# Mutating a minibinder against the mini-circle protein

The binder covers a patch of loops and helices on the mini-circle protein from Actinomycetes. This surface includes a largely polar loop, a glycine-rich loop carrying a leucine and a lysine, and two tryptophans on neighbouring helices.

Target sequence: MATRDRRRDTPPPRTGGSEAETLRGFLDYLRTSVAAKVEGAPEPEVRTAAVRSGTNLLGLLHHLTYVERAIFLGDQVTDWQATFSAAPTDSVAEVVARYRTAVESANTVLDRCTDLAAPLPRPEAGSGLGKPAPSVRWALAHMIEETGRHAGHADILRELIDGSTGR

The starting binder, with 80 residues in three helices: SREFEQYSKQLAAQLERARAEAEANGGNPSPEQRQLIEQLERALRVASDLDGLPGMYDEEDRRKARRIAQEAIRAFHRSQ

Structure prediction before any mutation:
């Protein structure tokens, strides 16, 4: 009866944690924040472009689902631009659930990692370049950067939709 | 970068056309059609990674990826 739910509503403690605990804590904090912004947003605005780039709030979470899978599981993505849009038939609940499932799978991988300098223990994708998996440290830092950047985008898009500035 | 975003879009369109041509040919692609489709699929995966995960790849990787994309594009044109 293992639970992989590492949702976190606050940043990790500033002292006393290992490097891994601290990096995972910041990532979990960001994952929780971005999912909450999407889950609470109304239709149809959640999937409607609010800015000239065509960026929409649901699409950000849809895209992050693919990034989680690609980085931690080695999944292949053939068209990254397309990932910024959920299918018209996808509900918000389905996209949020797929994101949370991808996060649980990523955490299962991370739970087996003891050395941040070691490559992630994932199968190599058939990319054609034969690159090894990234280090655990690199993957955590990248996911913090990307999830944080998109959480900031989500904050702004959510404010545009319904004025929400606080969760 | 924009370079691999552009390759990805072009390769995706060419792959769609190659698949449609194979389907019109009775749904049984020739060995040459299968090879082209496979080549386009690999090139698209590589270009897409460089577009979506650029930090994983150095300049040598980018040069290899560029060659792979260009070769697939030329192969598609030869098939037309």
């Amino acid at each position: 009866m293992a639970t992989r739910d590492r949702r976190r509503d606050t940043p990790p403690p500033r002292t006393g944690g290992s490097e891994a605990e601290t990096l995972r804590g910041f990532l979990d904090y960001l994952r929780t924040s971005v999912a909450a912004k999407v889950e609470g947003a109304p239709e149809p605005e959640v999937r409607t472009a609010a800015v000239r780039s065509g960026t929409n709030l649901l699409g950000l979470l849809h895209h992050l689902t693919y990034v989680e899978r690609a980085i931690f599981l080695g999944d292949q993505v053939t068209d990254w631009q397309a990932t910024f849009s959920a299918a018209p038939t996808d509900s918000v609940a389905e996209v949020v659930a797929r994101y949370r499932t991808a996060v649980e799978s990523a955490n299962t991988v991370l739970d087996r990692c003891t050395d941040l300098a070691a490559p992630l223990p994932r199968p190599e994708a058939g990319s054609g370049l034969g690159k090894p998996a990234p280090s655990v440290r690199w993957a955590l830092a990248h996911m913090i950067e990307e999830t944080g950047r998109h959480a900031g985008h989500a904050d702004i898009l959510r404010e545009l939709i319904d004025g929400s500035t606080g969760r | 970068s924009r370079e691999f975003e552009q390759y990805s879009k072009q390769l995706a369109a060419q792959l769609e056309r190659a698949r449609a041509e194979a389907e019109a040919n009775g749904g049984n692609p020739s060995p040459e059609q299968r090879q082209l489709i496979e080549q386009l699929e690999r090139a698209l995966r590589v270009a897409s990674d460089l577009d979506g995960l650029p930090g994983m790849y150095d300049e040598e990787d980018r040069r290899k990826a560029r060659r792979i994309a260009q070769e697939a594009i030329r192969a598609f044109h030869r098939s037309q």

All structures and outcomes here are computed predictions, with no experiment behind them. Each design is compared with the baseline, meaning the best design so far. Target residues are labelled as such, and all others are the binder's.

## Design 1: glutamate in place of Leu53, asparagine in place of Asp61

Binding-wise, the Glu53/Asn61 variant is predicted to be severely impaired. In the baseline, Leu53 reaches from a loop to target Ile71 and Trp80, while Asp61 in helix 3 forms a salt bridge with target Lys131. The variant has no reliable placement. Adding charge to a hydrophobic contact or removing it from the bridge could each be responsible.

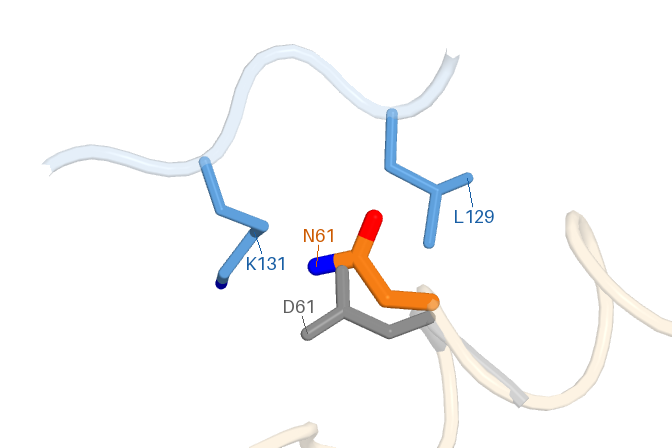
Asparagine (orange) in place of Asp61 (gray), with target Leu129 and Lys131 (blue). The close-ups each come from a single predicted structure, whose polar contacts are dashed; the text counts only contacts that most of the models share.

## Design 2: phenylalanine in place of Leu50 and Tyr57, glutamate in place of Asp61

This triple variant is expected to bind far more weakly than the baseline. All three original residues touch target Leu129, Leu50 only faintly, and Tyr57 and Asp61 also meet target Lys131. No convincing complex emerges, so I can't assign the blame.

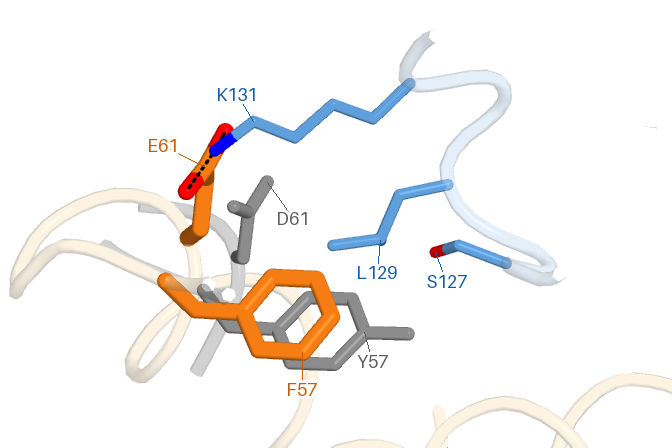
Glutamate in place of Asp61 and phenylalanine in place of Tyr57, with target Ser127, Leu129 and Lys131.

## Design 3: leucine in place of Arg45, glutamate in place of Asp49, glutamine in place of Glu71

These mutations boost predicted affinity, and all three enter the baseline. On helix 2, Leu45 keeps arginine's contact with target Gln76 and adds target Gly128. Where Asp49 only grazes the surface, Glu49 rests against target Ser127 and hydrogen-bonds to the backbone of target Gly128, plausibly thanks to its extra methylene. Position 71 makes no lasting contact either way, so I suspect the helix 2 pair, though neither is isolated.

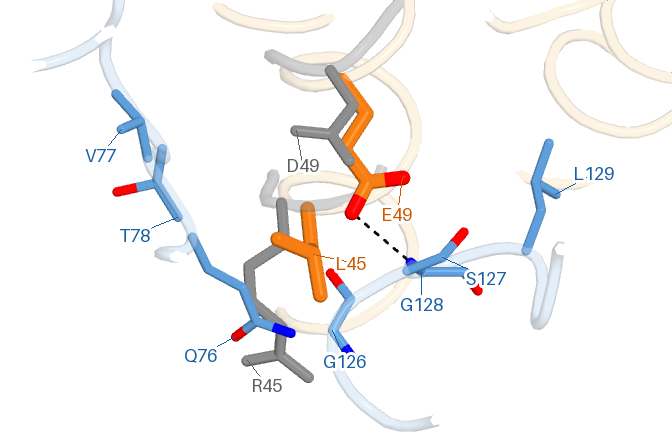
Leucine in place of Arg45 and glutamate in place of Asp49, with target Gln76, Ser127 and Gly128.

## Design 4: glutamine in place of Tyr57

Here's my read on the Gln57 prediction: probably a large loss in affinity. Tyr57, in the binder's loop, lies against target Leu129 and Lys131, whereas the variant cannot be placed with confidence. A flexible amide likely can't replace the broad face that a ring offers to leucine and to lysine's hydrocarbon stem.

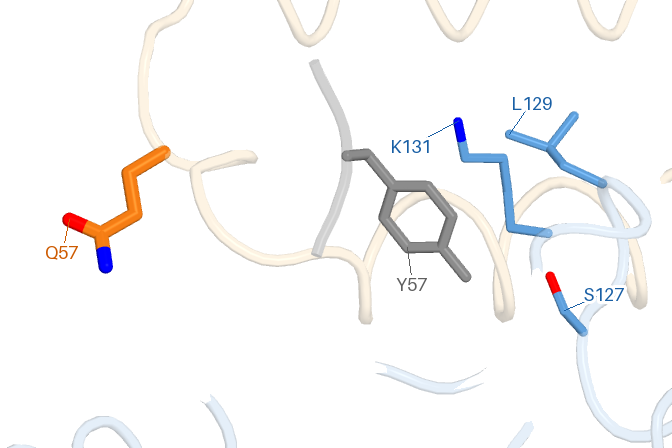
Glutamine in place of Tyr57, with target Ser127, Leu129 and Lys131.

## Design 5: tyrosine in place of Leu44, histidine in place of Lys64, glutamate in place of Ile68

Modelled binding deteriorates sharply after these mutations. Tyr44 keeps leucine's contact with target Thr78, hydrogen-bonds to its backbone and reaches target Asp79. Ser48 trades packing against target Thr78 for a hydrogen bond to the backbone of target Trp80. On helix 3, contact with target Leu129 fades at position 64, and the faint touch at 68 disappears. The new hydrogen bonds apparently don't repay the lost packing.

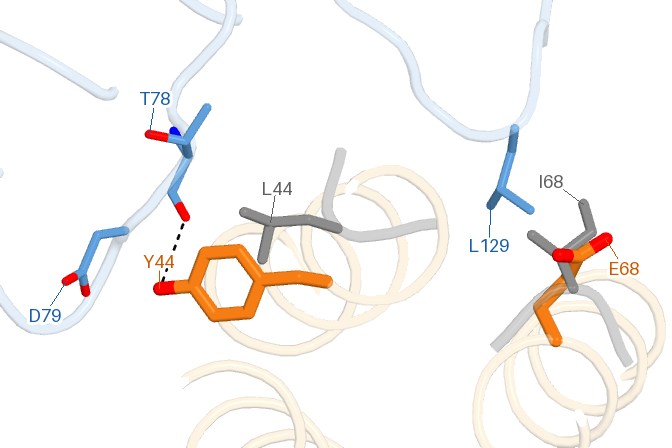
Tyrosine in place of Leu44 and glutamate in place of Ile68, with target Thr78, Asp79 and Leu129.

## Design 6: aspartate in place of Gly55

Asp55 seems to enhance computed affinity and joins the baseline. Glycine hardly reaches target Trp138, while aspartate gives the loop a side chain to set against it. Asp51 also gains a hydrogen bond to target Gln81. These additions presumably outweigh repulsion between Asp55 and nearby target Glu145.

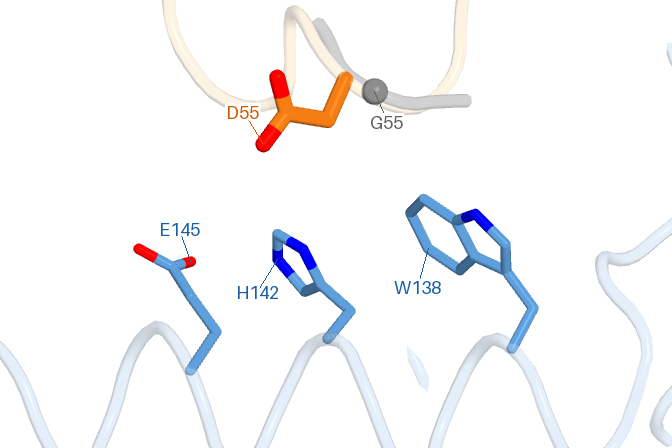
Aspartate in place of Gly55, with target Trp138, His142 and Glu145.

## Design 7: arginine in place of Leu50

For binding, the Arg50 variant is modelled as badly impaired, with no dependable docking. Leu50 in helix 2 only brushes target Leu129, so its contacts don't explain this. Perhaps a long, charged side chain disturbs the binder's own packing.

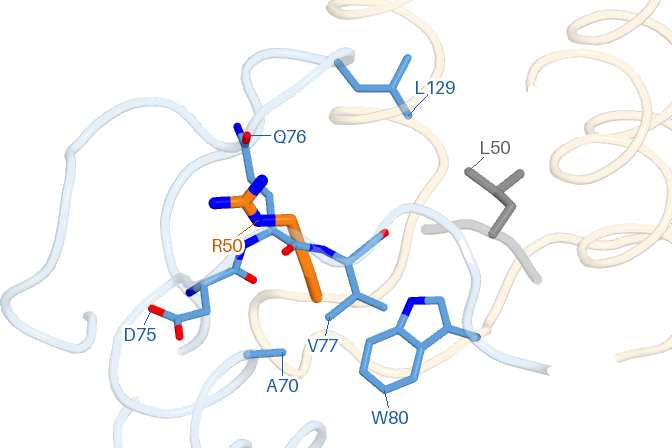
Arginine in place of Leu50, with target Val77, Trp80 and Leu129.

## Design 8: glutamine in place of Glu49, histidine in place of Asp51

The Gln49/His51 variant is expected to show weaker binding than the baseline. Gln49 still meets target Ser127, but His51 loses aspartate's hydrogen bond to target Gln81 and merely skims target Trp80. Tyr57 gains a contact with target Ser127, while Glu5 and Leu44 let go of target Gln81 and Thr78, respectively. That loosening may explain the decline.

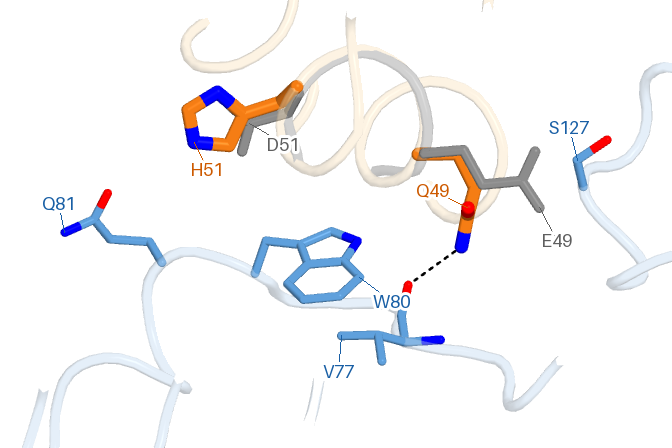
Glutamine in place of Glu49 and histidine in place of Asp51, with target Trp80, Gln81 and Ser127.

## Design 9: arginine in place of Leu45, leucine in place of Tyr57

These mutations greatly compromise predicted affinity and leave the binding mode uncertain. In the baseline, Leu45 touches target Gln76 and Tyr57 covers target Leu129 and Lys131. Since the starting design docks with Arg45, the missing ring is my main suspect.

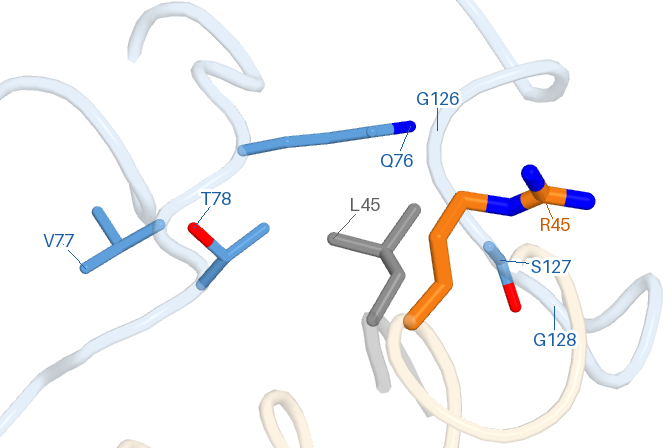
Arginine in place of Leu45, with target Gln76, Ser127 and Gly128.

## Design 10: isoleucine in place of Val46

My read on the Ile46 model: probably a steep drop in affinity. Val46 in helix 2 nestles against target Gly128 and Leu129, and one added carbon leaves no credible complex. That suggests a close fit with little spare room.

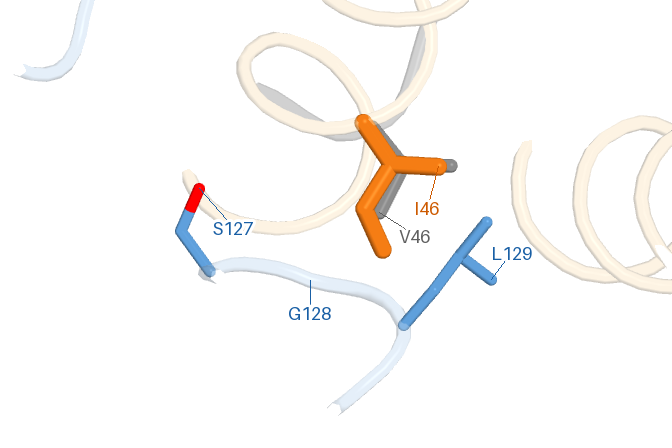
Isoleucine in place of Val46, with target Ser127, Gly128 and Leu129.

## Design 11: alanine in place of Ser48, leucine in place of Met56

Predicted binding deteriorates greatly with Ala48 and Leu56, and the pose is unresolved. Alanine lacks the hydroxyl that Ser48 offers the backbone of target Thr78. Branched leucine may also fit poorly where flexible Met56 lies against target Pro134 and Trp138. Either could be the cause.

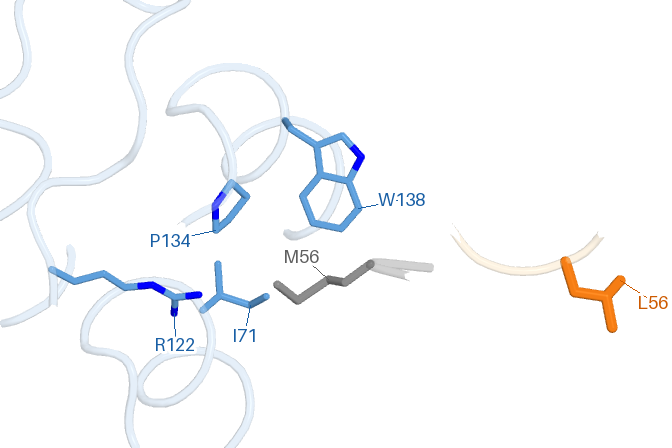
Leucine in place of Met56, with target Pro134 and Trp138.

## Design 12: aspartate in place of Glu49, phenylalanine in place of Leu50

This pair seems to diminish modelled affinity. Phe50 meets target Leu129 more fully than leucine does, but Asp49 exchanges firm contact with target Ser127 for glancing touches along that loop. This fits the idea that position 49 needs reach.

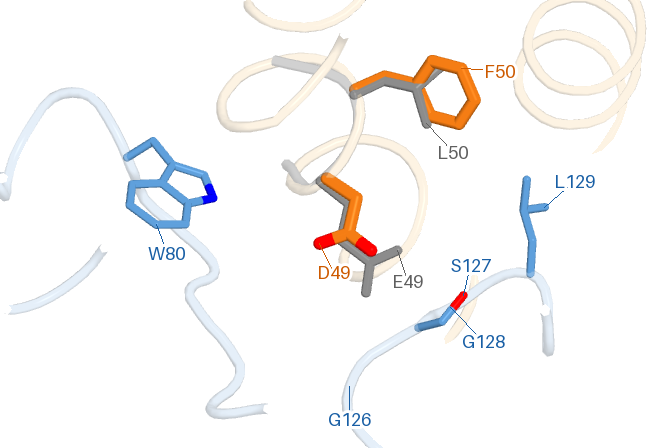
Aspartate in place of Glu49 and phenylalanine in place of Leu50, with target Ser127, Gly128 and Leu129.

## Design 13: asparagine in place of Leu44, phenylalanine in place of Lys64

Binding-wise, the Asn44/Phe64 variant is computed to be heavily impaired. Leu44 normally leans on target Thr78, and Lys64 on target Leu129. Asparagine may be too polar or phenylalanine too bulky, but there is no trustworthy complex to check.

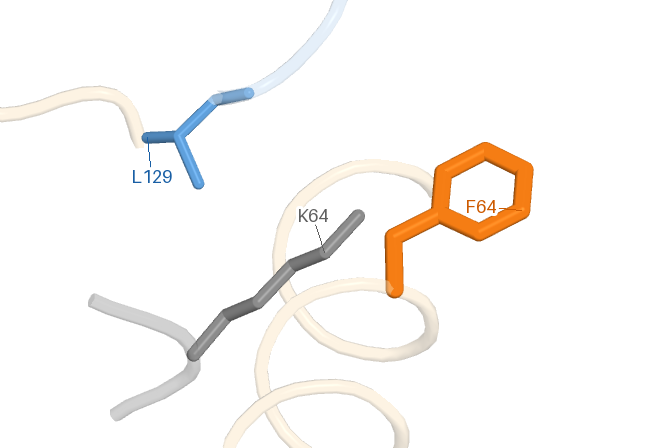
Phenylalanine in place of Lys64, with target Leu129.

## Design 14: tyrosine in place of Gly52, valine in place of Leu53 and Met56

This variant is expected to bind much more weakly than the baseline. Unlike Gly52, which scarcely meets target Trp80, Tyr52 presses against it and hydrogen-bonds to target His63 and Glu146. However, the binder shifts: position 53 disengages, Val56 only grazes target Lys131, and positions 55 and 56 both leave target Trp138. Losing the loop's packing probably outweighs the new bonds.

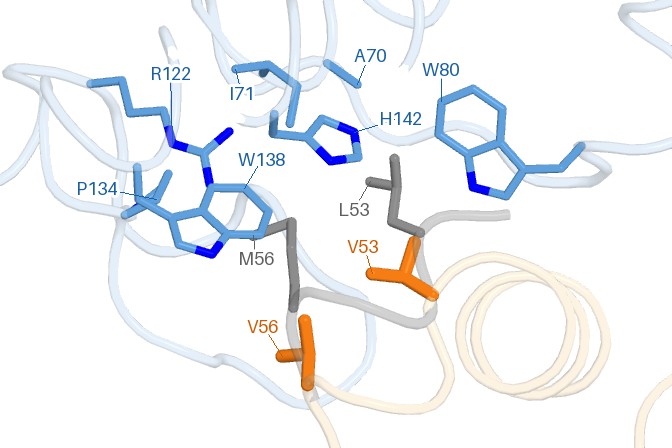
Valine in place of Met56 and Leu53, with target Ile71, Trp80, Pro134 and Trp138.

## Design 15: tyrosine in place of Glu49, phenylalanine in place of Leu50

These mutations severely compromise computed affinity, and no clear docking results. Two rings may crowd the space where Glu49 meets target Ser127 and Leu50 brushes target Leu129. Design 12 docks with Phe50, which points toward Tyr49 or the combination.

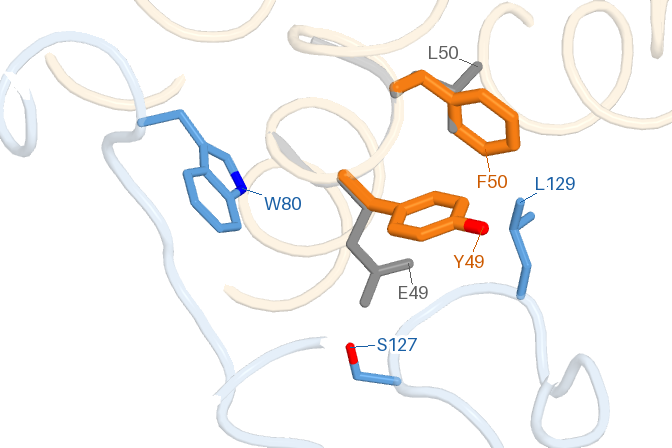
Tyrosine in place of Glu49 and phenylalanine in place of Leu50, with target Trp80, Ser127 and Leu129.

## Design 16: tyrosine in place of Glu5, phenylalanine in place of Tyr57

Here's my read on Tyr5 with Phe57: a predicted gain in affinity, so both enter the baseline. Position 5 in helix 1 still touches target Gln81, and position 57 still covers target Leu129 and Lys131. These unchanged contacts don't explain the gain, but they suggest that the hydroxyl at 57 is dispensable.

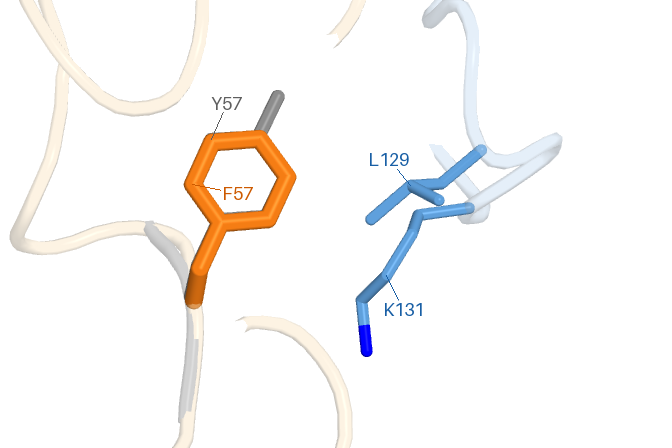
Phenylalanine in place of Tyr57, with target Leu129 and Lys131.

## Design 17: histidine in place of Leu53

Modelled binding deteriorates with His53. It keeps leucine's contact with target Trp80 and adds target Ile71, while the Ser48 backbone gains a hydrogen bond to target Trp80. But Ser48 and Asp51 lose their bonds to target Val77 and Gln81, and Asp61 leaves target Leu129. The polar ring may fit only by unsettling other contacts.

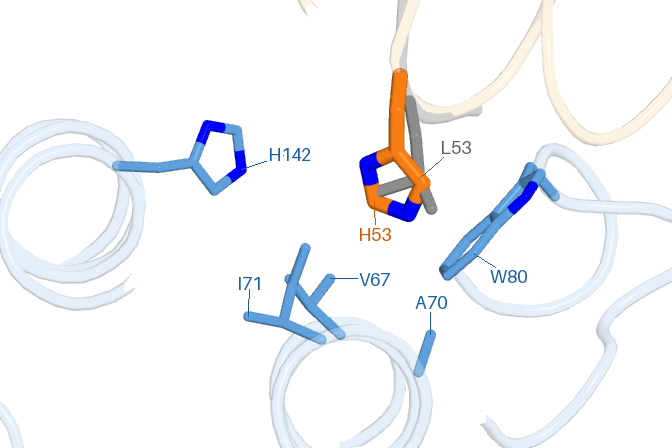
Histidine in place of Leu53, with target Ile71 and Trp80.

## Design 18: tyrosine in place of Leu45, valine in place of Leu53

Tyr45 with Val53 seems to diminish predicted affinity. Tyr45 keeps target Gln76 and trades target Gly128 for target Ser127 and Gly126, hydrogen-bonding to the latter's backbone. Val53 touches target Ile71 instead of target Trp80, and contacts from Ser48, Asp51 and Asp55 drop away. Valine may be too short, although it isn't tested alone.

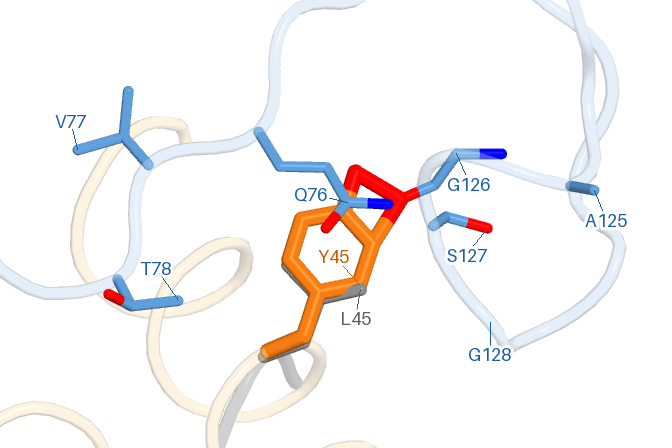
Tyrosine in place of Leu45, with target Gln76, Gly126 and Ser127.

## The resulting binder

Design 16 is the best overall: SREFYQYSKQLAAQLERARAEAEANGGNPSPEQRQLIEQLERALLVASELDGLPDMFDEEDRRKARRIAQQAIRAFHRSQ

It carries Tyr5, Leu45, Glu49, Asp55, Phe57 and Gln71. Its interface is confidently modelled, and it is predicted to bind far better than the start.

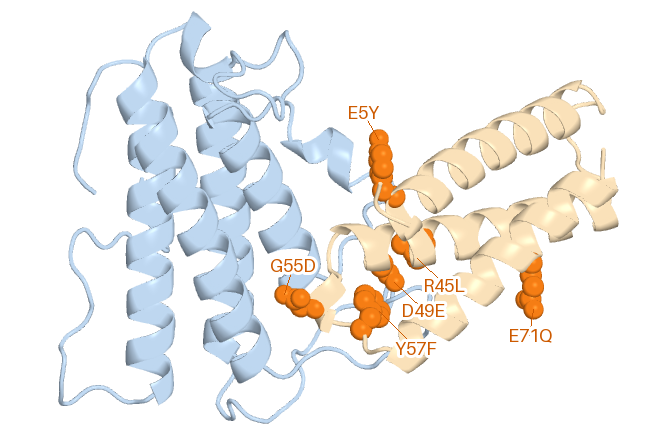
The whole complex, with the target pale blue, the binder pale orange and side chains that differ from the start as orange spheres.

## What this target wants

Around the target's glycine-rich loop, the predictions favor compact Val46, the reach of Glu49 and an aromatic ring at 57. Asp61 pairs with target Lys131, and Lys64 helps cover target Leu129. Along the target's polar loop, they favor leucines at 44 and 45 and a small hydrogen-bonding serine at 48, with Asp51 and Tyr5 meeting nearby target Gln81. The binder's loop covers the tryptophans: hydrophobic Leu53 on target Trp80, and Asp55 and flexible Met56 on target Trp138.

Single mutations argue against extra bulk at 46, arginine at 50, histidine at 53 and glutamine at 57, and in favor of aspartate over glycine at 55. The other preferences rest on combined mutations and are less certain. More broadly, the predictions favor preserving existing contacts over adding a bulky side chain for a new hydrogen bond.